# Designing a nanobody against a Pararobbsia DUF2795 protein

The target is a DUF2795 domain-containing protein from Pararobbsia, or possibly one domain of it. Its site is made of helices and neighbouring loops.

Target sequence: MSDHRDKRASRPAHSSASRGTRLPNPIEVQKALGGLAYPASKRALVECARARGAKHEIVSTLDQLPDGDYVGPAAISRAMGKLWH

Starting nanobody (VHH): EVQLVESGGGVVQPGGSLRLSCAASGSTSGILIMAWYRQAPGKQRELVALIDSDGYTDSADSVKGRFTISRVNAKDTVYLQMNSLRPEDTALYYCYMLKDLPGSFGEYWGQGTLVTVSS

Here is the predicted structure of the unmutated complex.
């Protein structure tokens, strides 16, 4: 059966990643955390974003951050820089 | 309220340089991030560079090594130094501020300054 000929080509892995915008930009992540009290654990970041109704992409980005406590918004900005690049 | 006023845009040849300025006025306490975005004709607006309240900076891969965001002594003014300009850098450049507010955030946009890179 050779219909495999076209279907797998319908979703090239690079199409979403090559645009560099499947992940939200770091500013969109910080917006989902507006008003959060610091220091905050990674779990608290995710819970805050969910409670605000943040899009899946933002929650997923926060979930990719290293485990640990974040002492302020700058610590989150540094961690997100690794994901953005 | 916050007002952002950009300046420094213009027409420059490829390989040239420009320095954009953004002056913020009004209620400028609680600044989390200042940034530059750009929008080329027919394209979505994109983040170019950011600087946070601790002075950490970052920039999009497409401009890394060519553009530098900075803030000098006054927290209310940021600059974008643009070197080695290319035609694809042609865009309307917007200053942006993300501000911390009780239980929320504020975001503010400038009106934009046009950069045209053309021979």
């Amino acid at each position: 059966m050779s219909d495999h000929r076209d279907k797998r080509a319908s979703r090239p892995a690079h199409s979403s990643a090559s645009r560099g915008t499947r992940l939200p930009n770091p500013i969109e992540v910080q917006k989902a955390l507006g008003g959060l009290a610091y220091p905050a654990s990674k779990r608290a970041l995710v819970e805050c974003a969910r409670a605000r109704g943040a899009k899946h992409e933002i929650v997923s980005t926060l979930d990719q951050l290293p485990d640990g406590d974040y002492v302020g918004p700058a610590a989150i900005s540094r961690a997100m820089g690794k994901l953005w690049h | 309220e916050v007002q952002l006023v950009e300046s420094g845009g213009g027409v420059v040849q490829p390989g040239g340089s420009l320095r954009l300025s953004c002056a913020a006025s009004g209620s400028t306490s609680g600044i989390l991030i200042m940034a530059w975005y750009r929008q080329a004709p027919g394209k979505q607006r994109e983040l170019v560079a950011l600087i946070d309240s601790d002075g950490y900076t970052d920039s999009a891969d497409s401009v890394k090594g060519r553009f530098t965001i900075s803030r000098v002594n006054a927290k209310d003014t940021v600059y974008l130094q643009m070197n080695s300009l290319r035609p694809e850098d042609t865009a309307l450049y917007y200053c942006y501020m993300l501000k911390d507010l009780p239980g929320s955030f504020g975001e503010y946009w400038g009106q934009g300054t046009l950069v045209t890179v053309s021979s």

Numbering runs sequentially along each chain, without an antibody scheme. The target's site includes P26, I27, Q30, K31, R52, P73, A74, S77 and R78 in helices, and N25, G34 and G35 in loops.

Every structure and binding outcome here is computed, not measured. Each candidate changes the current lead, the best nanobody so far, and is compared with it.

## 1. D58Y and E107A

Is the D58Y, E107A candidate a better binder than the starting design?

No, it is predicted to bind far worse. Originally, D58 rests against the target's W84 and hydrogen-bonds to H85, while E107 forms a salt bridge with its K31. Both negative charges go, and the candidate cannot be placed reliably, leaving each change's share unknown.

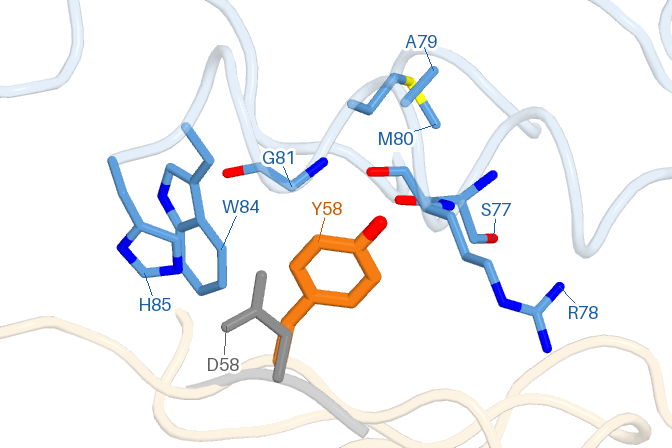
D58Y is overlaid on the earlier pose near target W84 and H85, with the old side chain gray, the new one orange and target residues blue. In every panel, a dashed line is a polar contact in that particular model; some don't hold up in repeat predictions, and the text doesn't count them.

## 2. Y56V and L98T

How do Y56V and L98T affect the favourability of binding?

It drops sharply in the prediction. Y56 lies against the target's S77 and R78, and L98 against its Q30 and K31. No dependable complex emerges with the replacements, whose shorter side chains may not reach those surfaces.

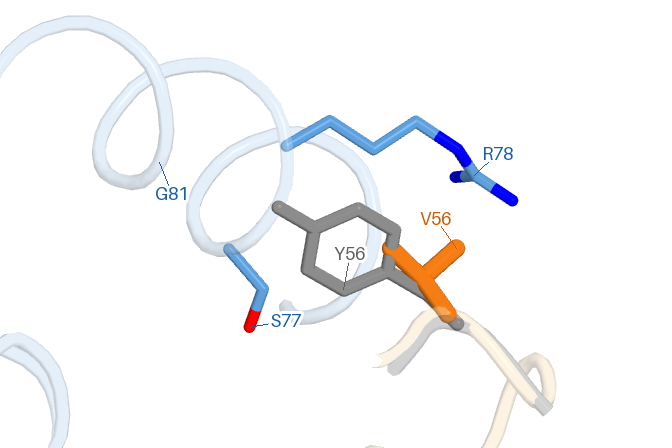
Y56V is overlaid on the earlier pose beside target S77, R78 and G81.

## 3. Y56E and F105V

What do Y56E and F105V do to complex formation?

It is predicted to be strongly disfavoured. The binder gives up two aromatic rings, one on the target's S77 and R78, the other on its K31 and G34, and its position becomes uncertain. Glutamate could in principle pair with R78, but any such attraction appears insufficient.

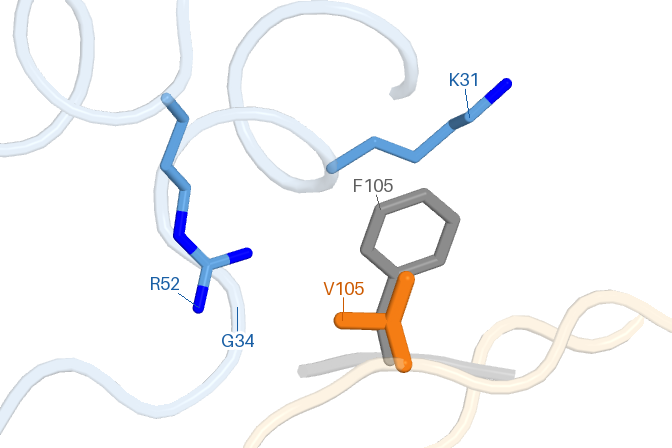
F105V is superimposed on the earlier pose near target K31, G34 and R52.

## 4. E107Q

What affinity change is expected from E107Q?

A large predicted decrease. Glutamine keeps roughly the shape of glutamate but cannot form its salt bridge with the target's K31, and no convincing binding mode remains. So small an alteration, made alone, suggests that the charge itself matters.

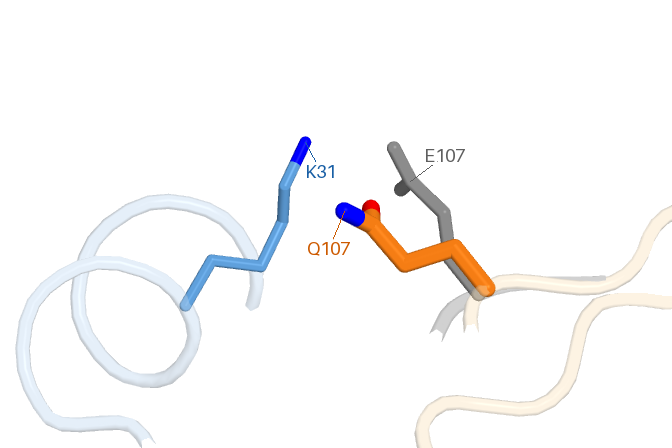
E107Q is overlaid on the earlier pose next to target K31.

## 5. L98V and S104D

Do L98V and S104D make a better binder than the current lead?

No, predicted binding is worse. Where L98 fits against the target's Q30 and K31, valine only grazes I27 and K31. Binder position 104 trades a backbone hydrogen bond with the target's G35 for a salt bridge with R52, which apparently does not cover the losses.

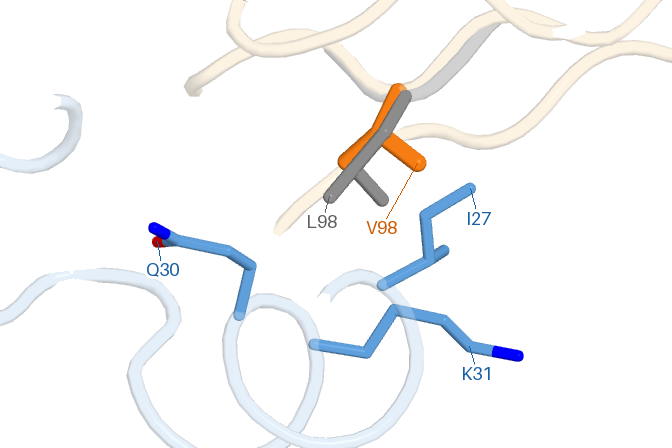
L98V is shown with target I27, Q30 and K31.

## 6. A35E

How does A35E affect the thermodynamics of binding?

Computed binding becomes much less favourable. A35, in CDR1, just brushes the target's I27, whereas glutamate brushes P26 with the nanobody in a different pose. A larger, charged group is probably unwelcome beside these nonpolar residues.

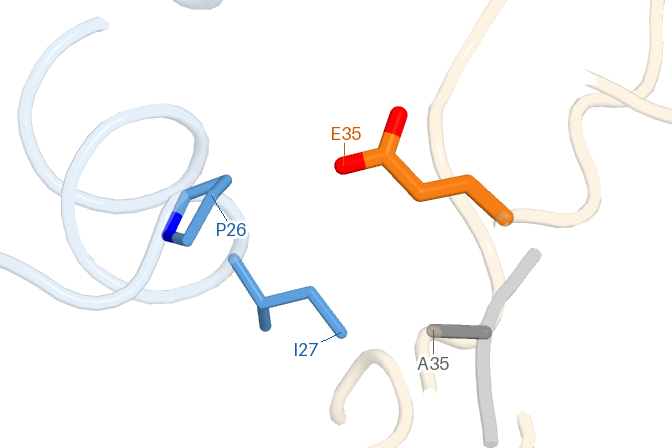
A35E appears beside target P26 and I27.

## 7. L50T and Y56T

How does complex formation respond to L50T and Y56T?

It is predicted to be heavily disfavoured. In CDR2, L50 covers the target's P26 and I27, and Y56 its S77 and R78. Small, polar threonines plausibly offer too little packing surface, though there is no trustworthy pose to confirm it.

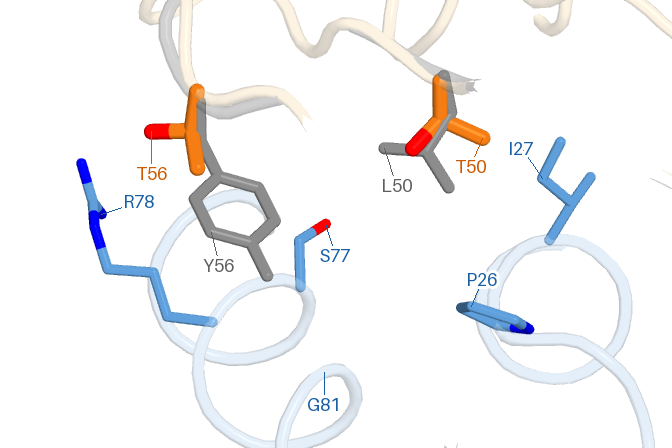
L50T and Y56T are overlaid on the earlier pose near target P26, I27, S77 and R78.

## 8. D58S

What is the expected effect of D58S on affinity?

A predicted decrease. Serine does not keep aspartate's contacts with the target's W84 and H85. The pose shifts, and the binder's framework residue L47 leaves the target's N25, I27 and W84. D58 may therefore help seat this design.

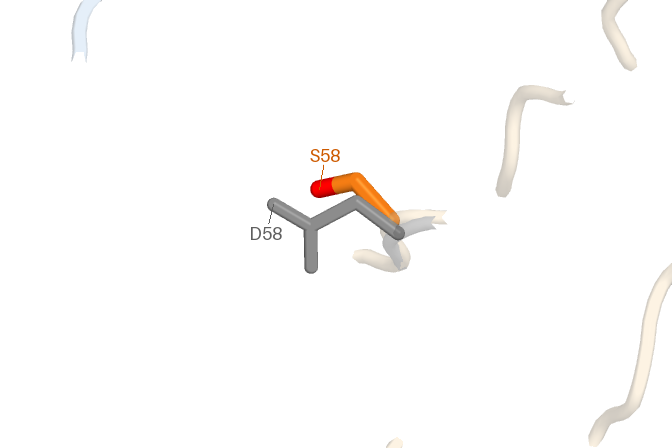
D58S is shown with the old binder laid onto the new pose and no target residue close enough to draw.

## 9. S104G

Is the S104G candidate a better binder than the current lead?

Yes, it is predicted to bind better, and it becomes the current lead. S104, in CDR3, shares a backbone hydrogen bond with the target's G35, while glycine only skims G34, G35 and R52. The contacts do not explain the gain, though glycine's backbone freedom might ease strain in the loop.

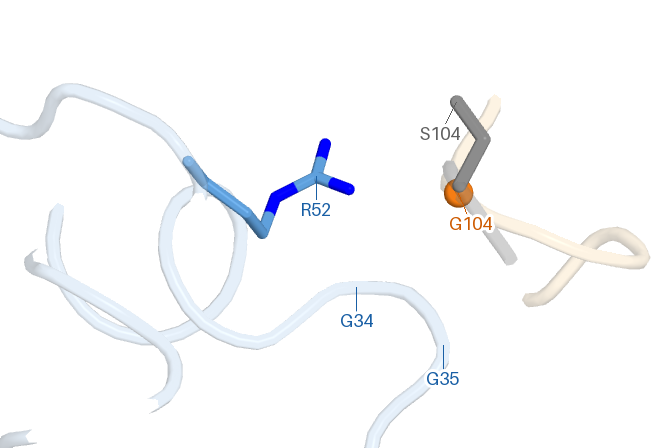
S104G is shown with target G34, G35 and R52.

## 10. E107R

What happens to the favourability of binding with E107R?

It is predicted to fall steeply. Reversing the charge removes the salt bridge with the target's K31, and in a different pose the arginine pairs with the target's D69 instead. As with E107Q, the likely cause is the missing acid opposite K31.

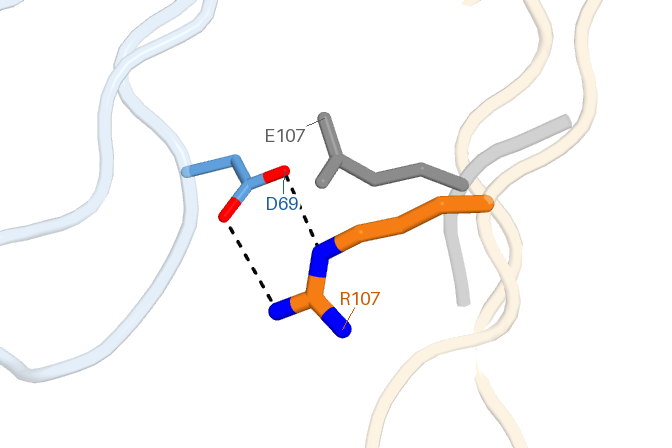
E107R appears with target D69, the old binder laid onto the new pose.

## 11. D52G and G103Q

What do D52G and G103Q mean for complex formation?

It is predicted to be strongly disfavoured. D52 touches the target's A74 and the G103 backbone hydrogen-bonds to its R52, but neither replacement holds a lasting contact. The binder's L47 also loses the target's N25, I27 and W84, and a new contact between binder Y56 and target G81 seems little compensation.

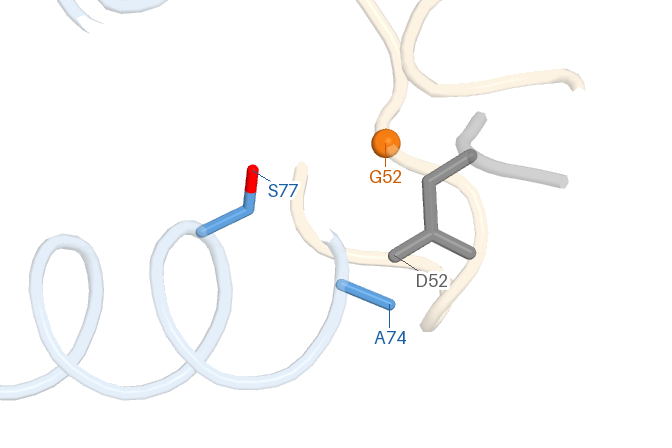
D52G is shown near target A74 and S77.

## 12. L32F and D54V

How is affinity expected to move with L32F and D54V?

Far downward, by the prediction. Phenylalanine keeps leucine's contact with the target's P73 and adds Q30. Valine settles on the target's S77 and R78, giving up aspartate's contact with A74 and salt bridge with R78. The binder's L47 again loses packing. These losses may outweigh the additions, but neither change is isolated.

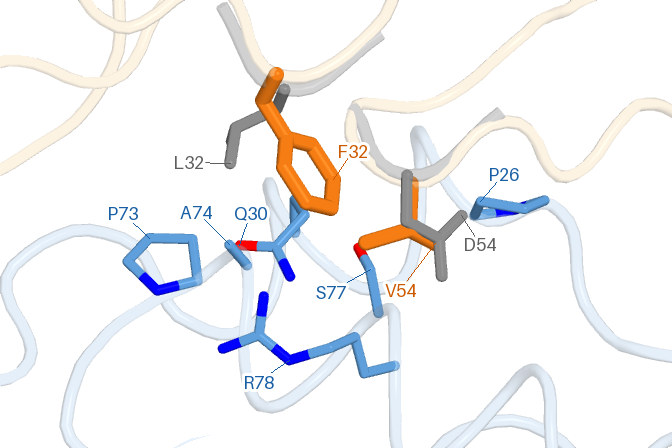
L32F and D54V appear with target Q30, P73, A74, S77 and R78, the old binder laid onto the new pose.

## 13. D58N and G104N

Do D58N and G104N improve on the current lead?

No, modelled binding is weaker. Unlike the lightly touching glycine, N104 hydrogen-bonds to the target's R52 and G35 backbone, and binder L50 gains packing on target I27. However, N58 lets go of the target's W84 and H85, and binder L47 loses contacts. The resemblance to D58S suggests that position 58 contributes.

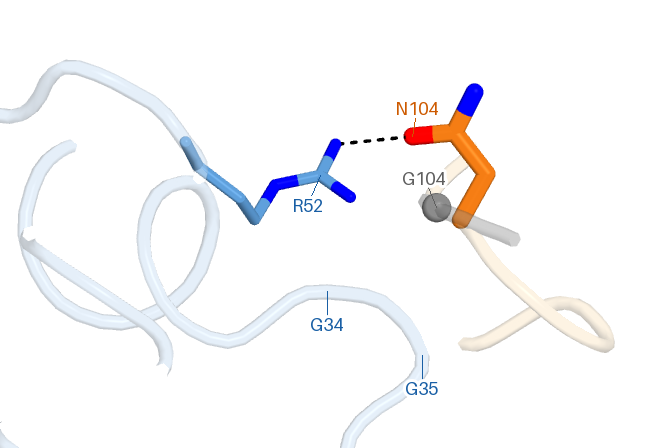
G104N is shown beside target G34, G35 and R52.

## 14. Y56R

How does Y56R affect the favourability of binding?

It goes down greatly in the prediction. Tyrosine lies on the target's S77 and R78, whereas the arginine candidate has no reliable placement. Repulsion from R78 is possible, but candidates with valine, glutamate or threonine here, each alongside another change, also fare badly. The common thread may be the lost ring.

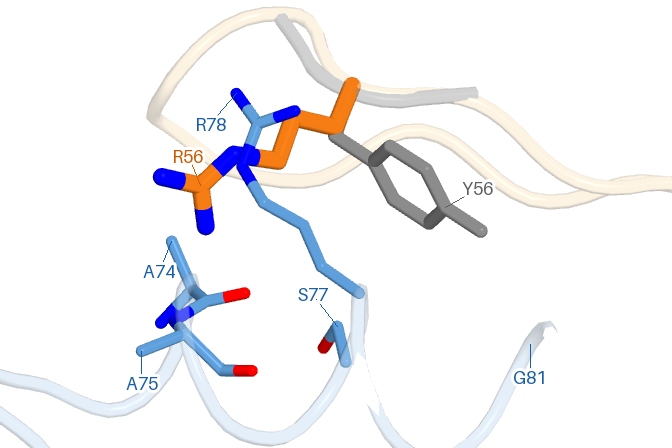
Y56R is overlaid on the earlier pose near target A74, S77 and R78.

## 15. D52Y and D54E

What do D52Y and D54E do to complex formation?

It is predicted to be favoured, and both changes join S104G in the current lead. Where D52 packs only against the target's A74, tyrosine spans Q30, P73, A74 and S77 and hydrogen-bonds to Q30 and S77. E54 stays on the target's A74 but lacks the salt bridge with R78.

Elsewhere, binder Y37 gains a hydrogen bond to target N25, while binder L47 and D58 leave target W84, and D58 loses its bond to H85. Tyrosine's broad fit is a plausible source of the gain, though the two changes come together.

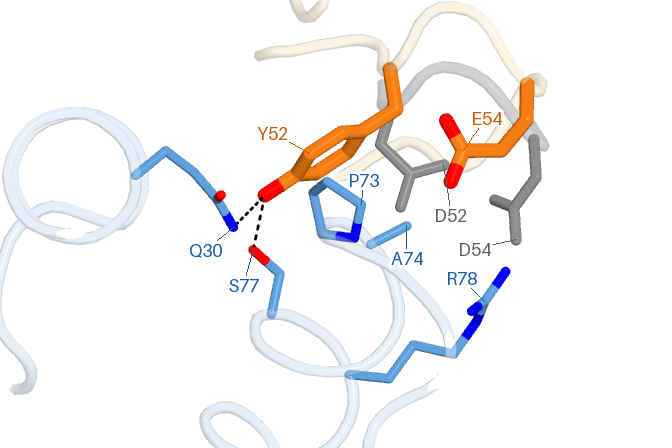
D52Y and D54E are shown with target Q30, P73, A74, S77 and R78.

## 16. L32F and I33V

What affinity change is expected from L32F and I33V?

A predicted drop. F32 adds the target's Q30 to its P73 contact, while the shorter V33 keeps I27 but loses Q30. Binder Y37 comes off target I27, and binder G103 loses its hydrogen bond to target R52. Shifting bulk within CDR1 seems to disturb the wider fit.

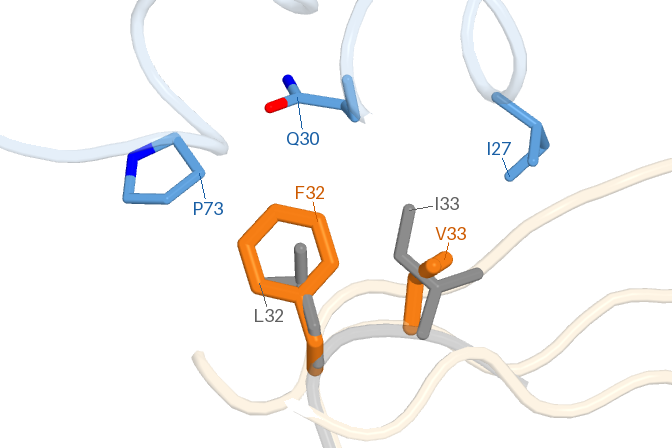
L32F and I33V appear beside target I27, Q30 and P73.

## 17. I33V and F105V

Is the I33V, F105V candidate a better binder than the current lead?

No, it is predicted to bind worse. V105 still meets the target's K31, as phenylalanine does, but V33 again keeps I27 without reaching Q30. The bond from binder G103 to target R52 also goes. The repetition points toward I33V without proving it responsible.

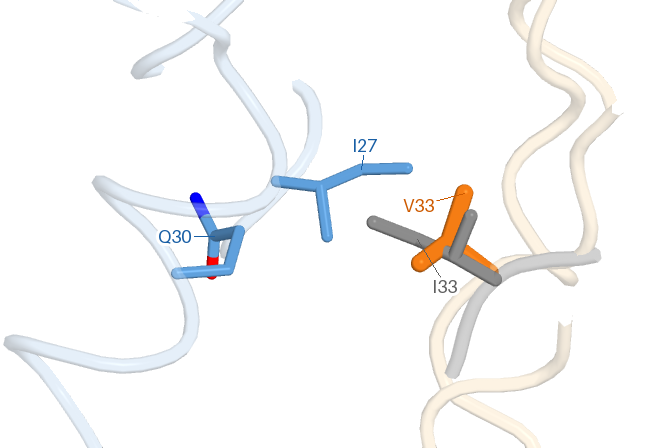
I33V is shown with target I27 and Q30.

## 18. L32Y and Y52D

How do L32Y and Y52D affect the thermodynamics of binding?

Predicted binding becomes far less favourable. Y32 stays on the target's P73, but aspartate at 52 only grazes A74 and S77, without tyrosine's packing and hydrogen bonds. Binder I33 loses target Q30, and binder G103 its bond to R52. This supports a role for Y52, although L32Y may add to the cost.

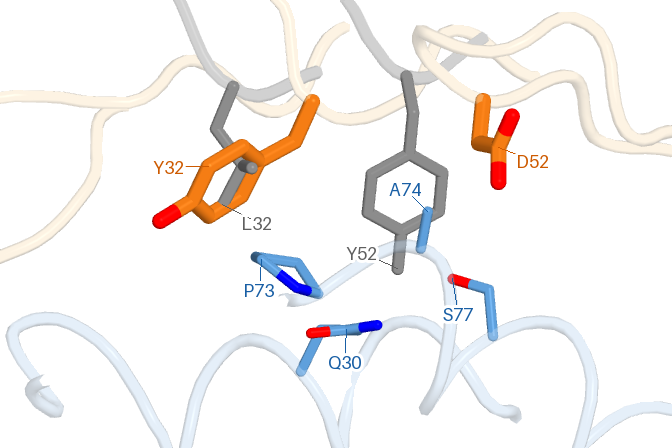
L32Y and Y52D are shown near target Q30, P73, A74 and S77.

## 19. L32P

How does complex formation respond to L32P?

It is predicted to be strongly disfavoured. Proline loses leucine's hold on the target's P73, and the binder's Y52 no longer packs against or hydrogen-bonds to the target's Q30. Proline's constrained backbone may reshape CDR1 and deprive the tyrosine of support.

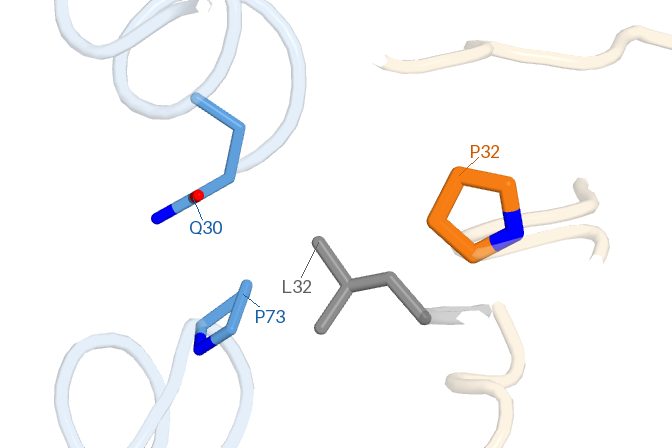
L32P appears with target Q30 and P73.

## What does this target want from a binder?

The best design is candidate 15, which carries D52Y, D54E and S104G. It is predicted to bind far better than the start, with a confidently modelled interface.

Final sequence: EVQLVESGGGVVQPGGSLRLSCAASGSTSGILIMAWYRQAPGKQRELVALIYSEGYTDSADSVKGRFTISRVNAKDTVYLQMNSLRPEDTALYYCYMLKDLPGGFGEYWGQGTLVTVSS

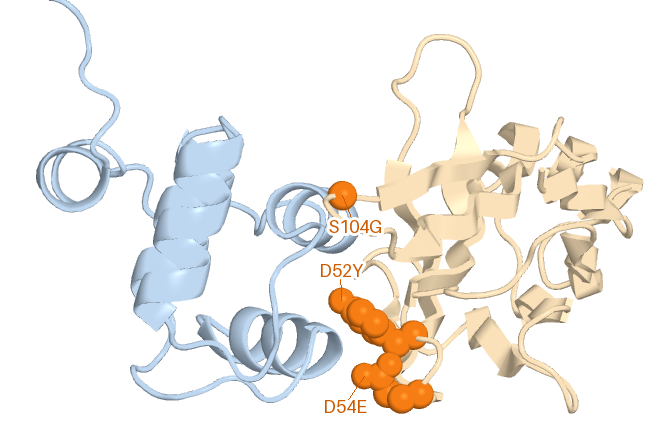
The whole final complex shows the target in pale blue and the binder in pale orange, with D52Y, D54E and S104G marked as orange spheres.

The predictions favour a largely nonpolar cover for the target's P26 and I27, supplied by the binder's I33, Y37, L47, L50 and Y96. They favour tyrosines at binder positions 52 and 56 along the target's helix from P73 to R78, with Y52 adding hydrogen bonds and L32 resting on P73. Opposite the target's K31, they favour an acid at 107, flanked by hydrophobic L98 and F105. Glycine is preferred at 104, next to the G103 backbone that bonds to the target's R52.

The predictions argue against neutralising or reversing the binder's charge at 107, and against glutamate at 35, arginine at 56 or proline at 32. Less certainly, since the evidence comes from paired changes, they discourage shrinking positions 33, 50, 98 and 105 or putting an aromatic ring at 32. They also caution against judging a change by one new bond, since candidates that gain a salt bridge can still lose predicted affinity when other contacts give way.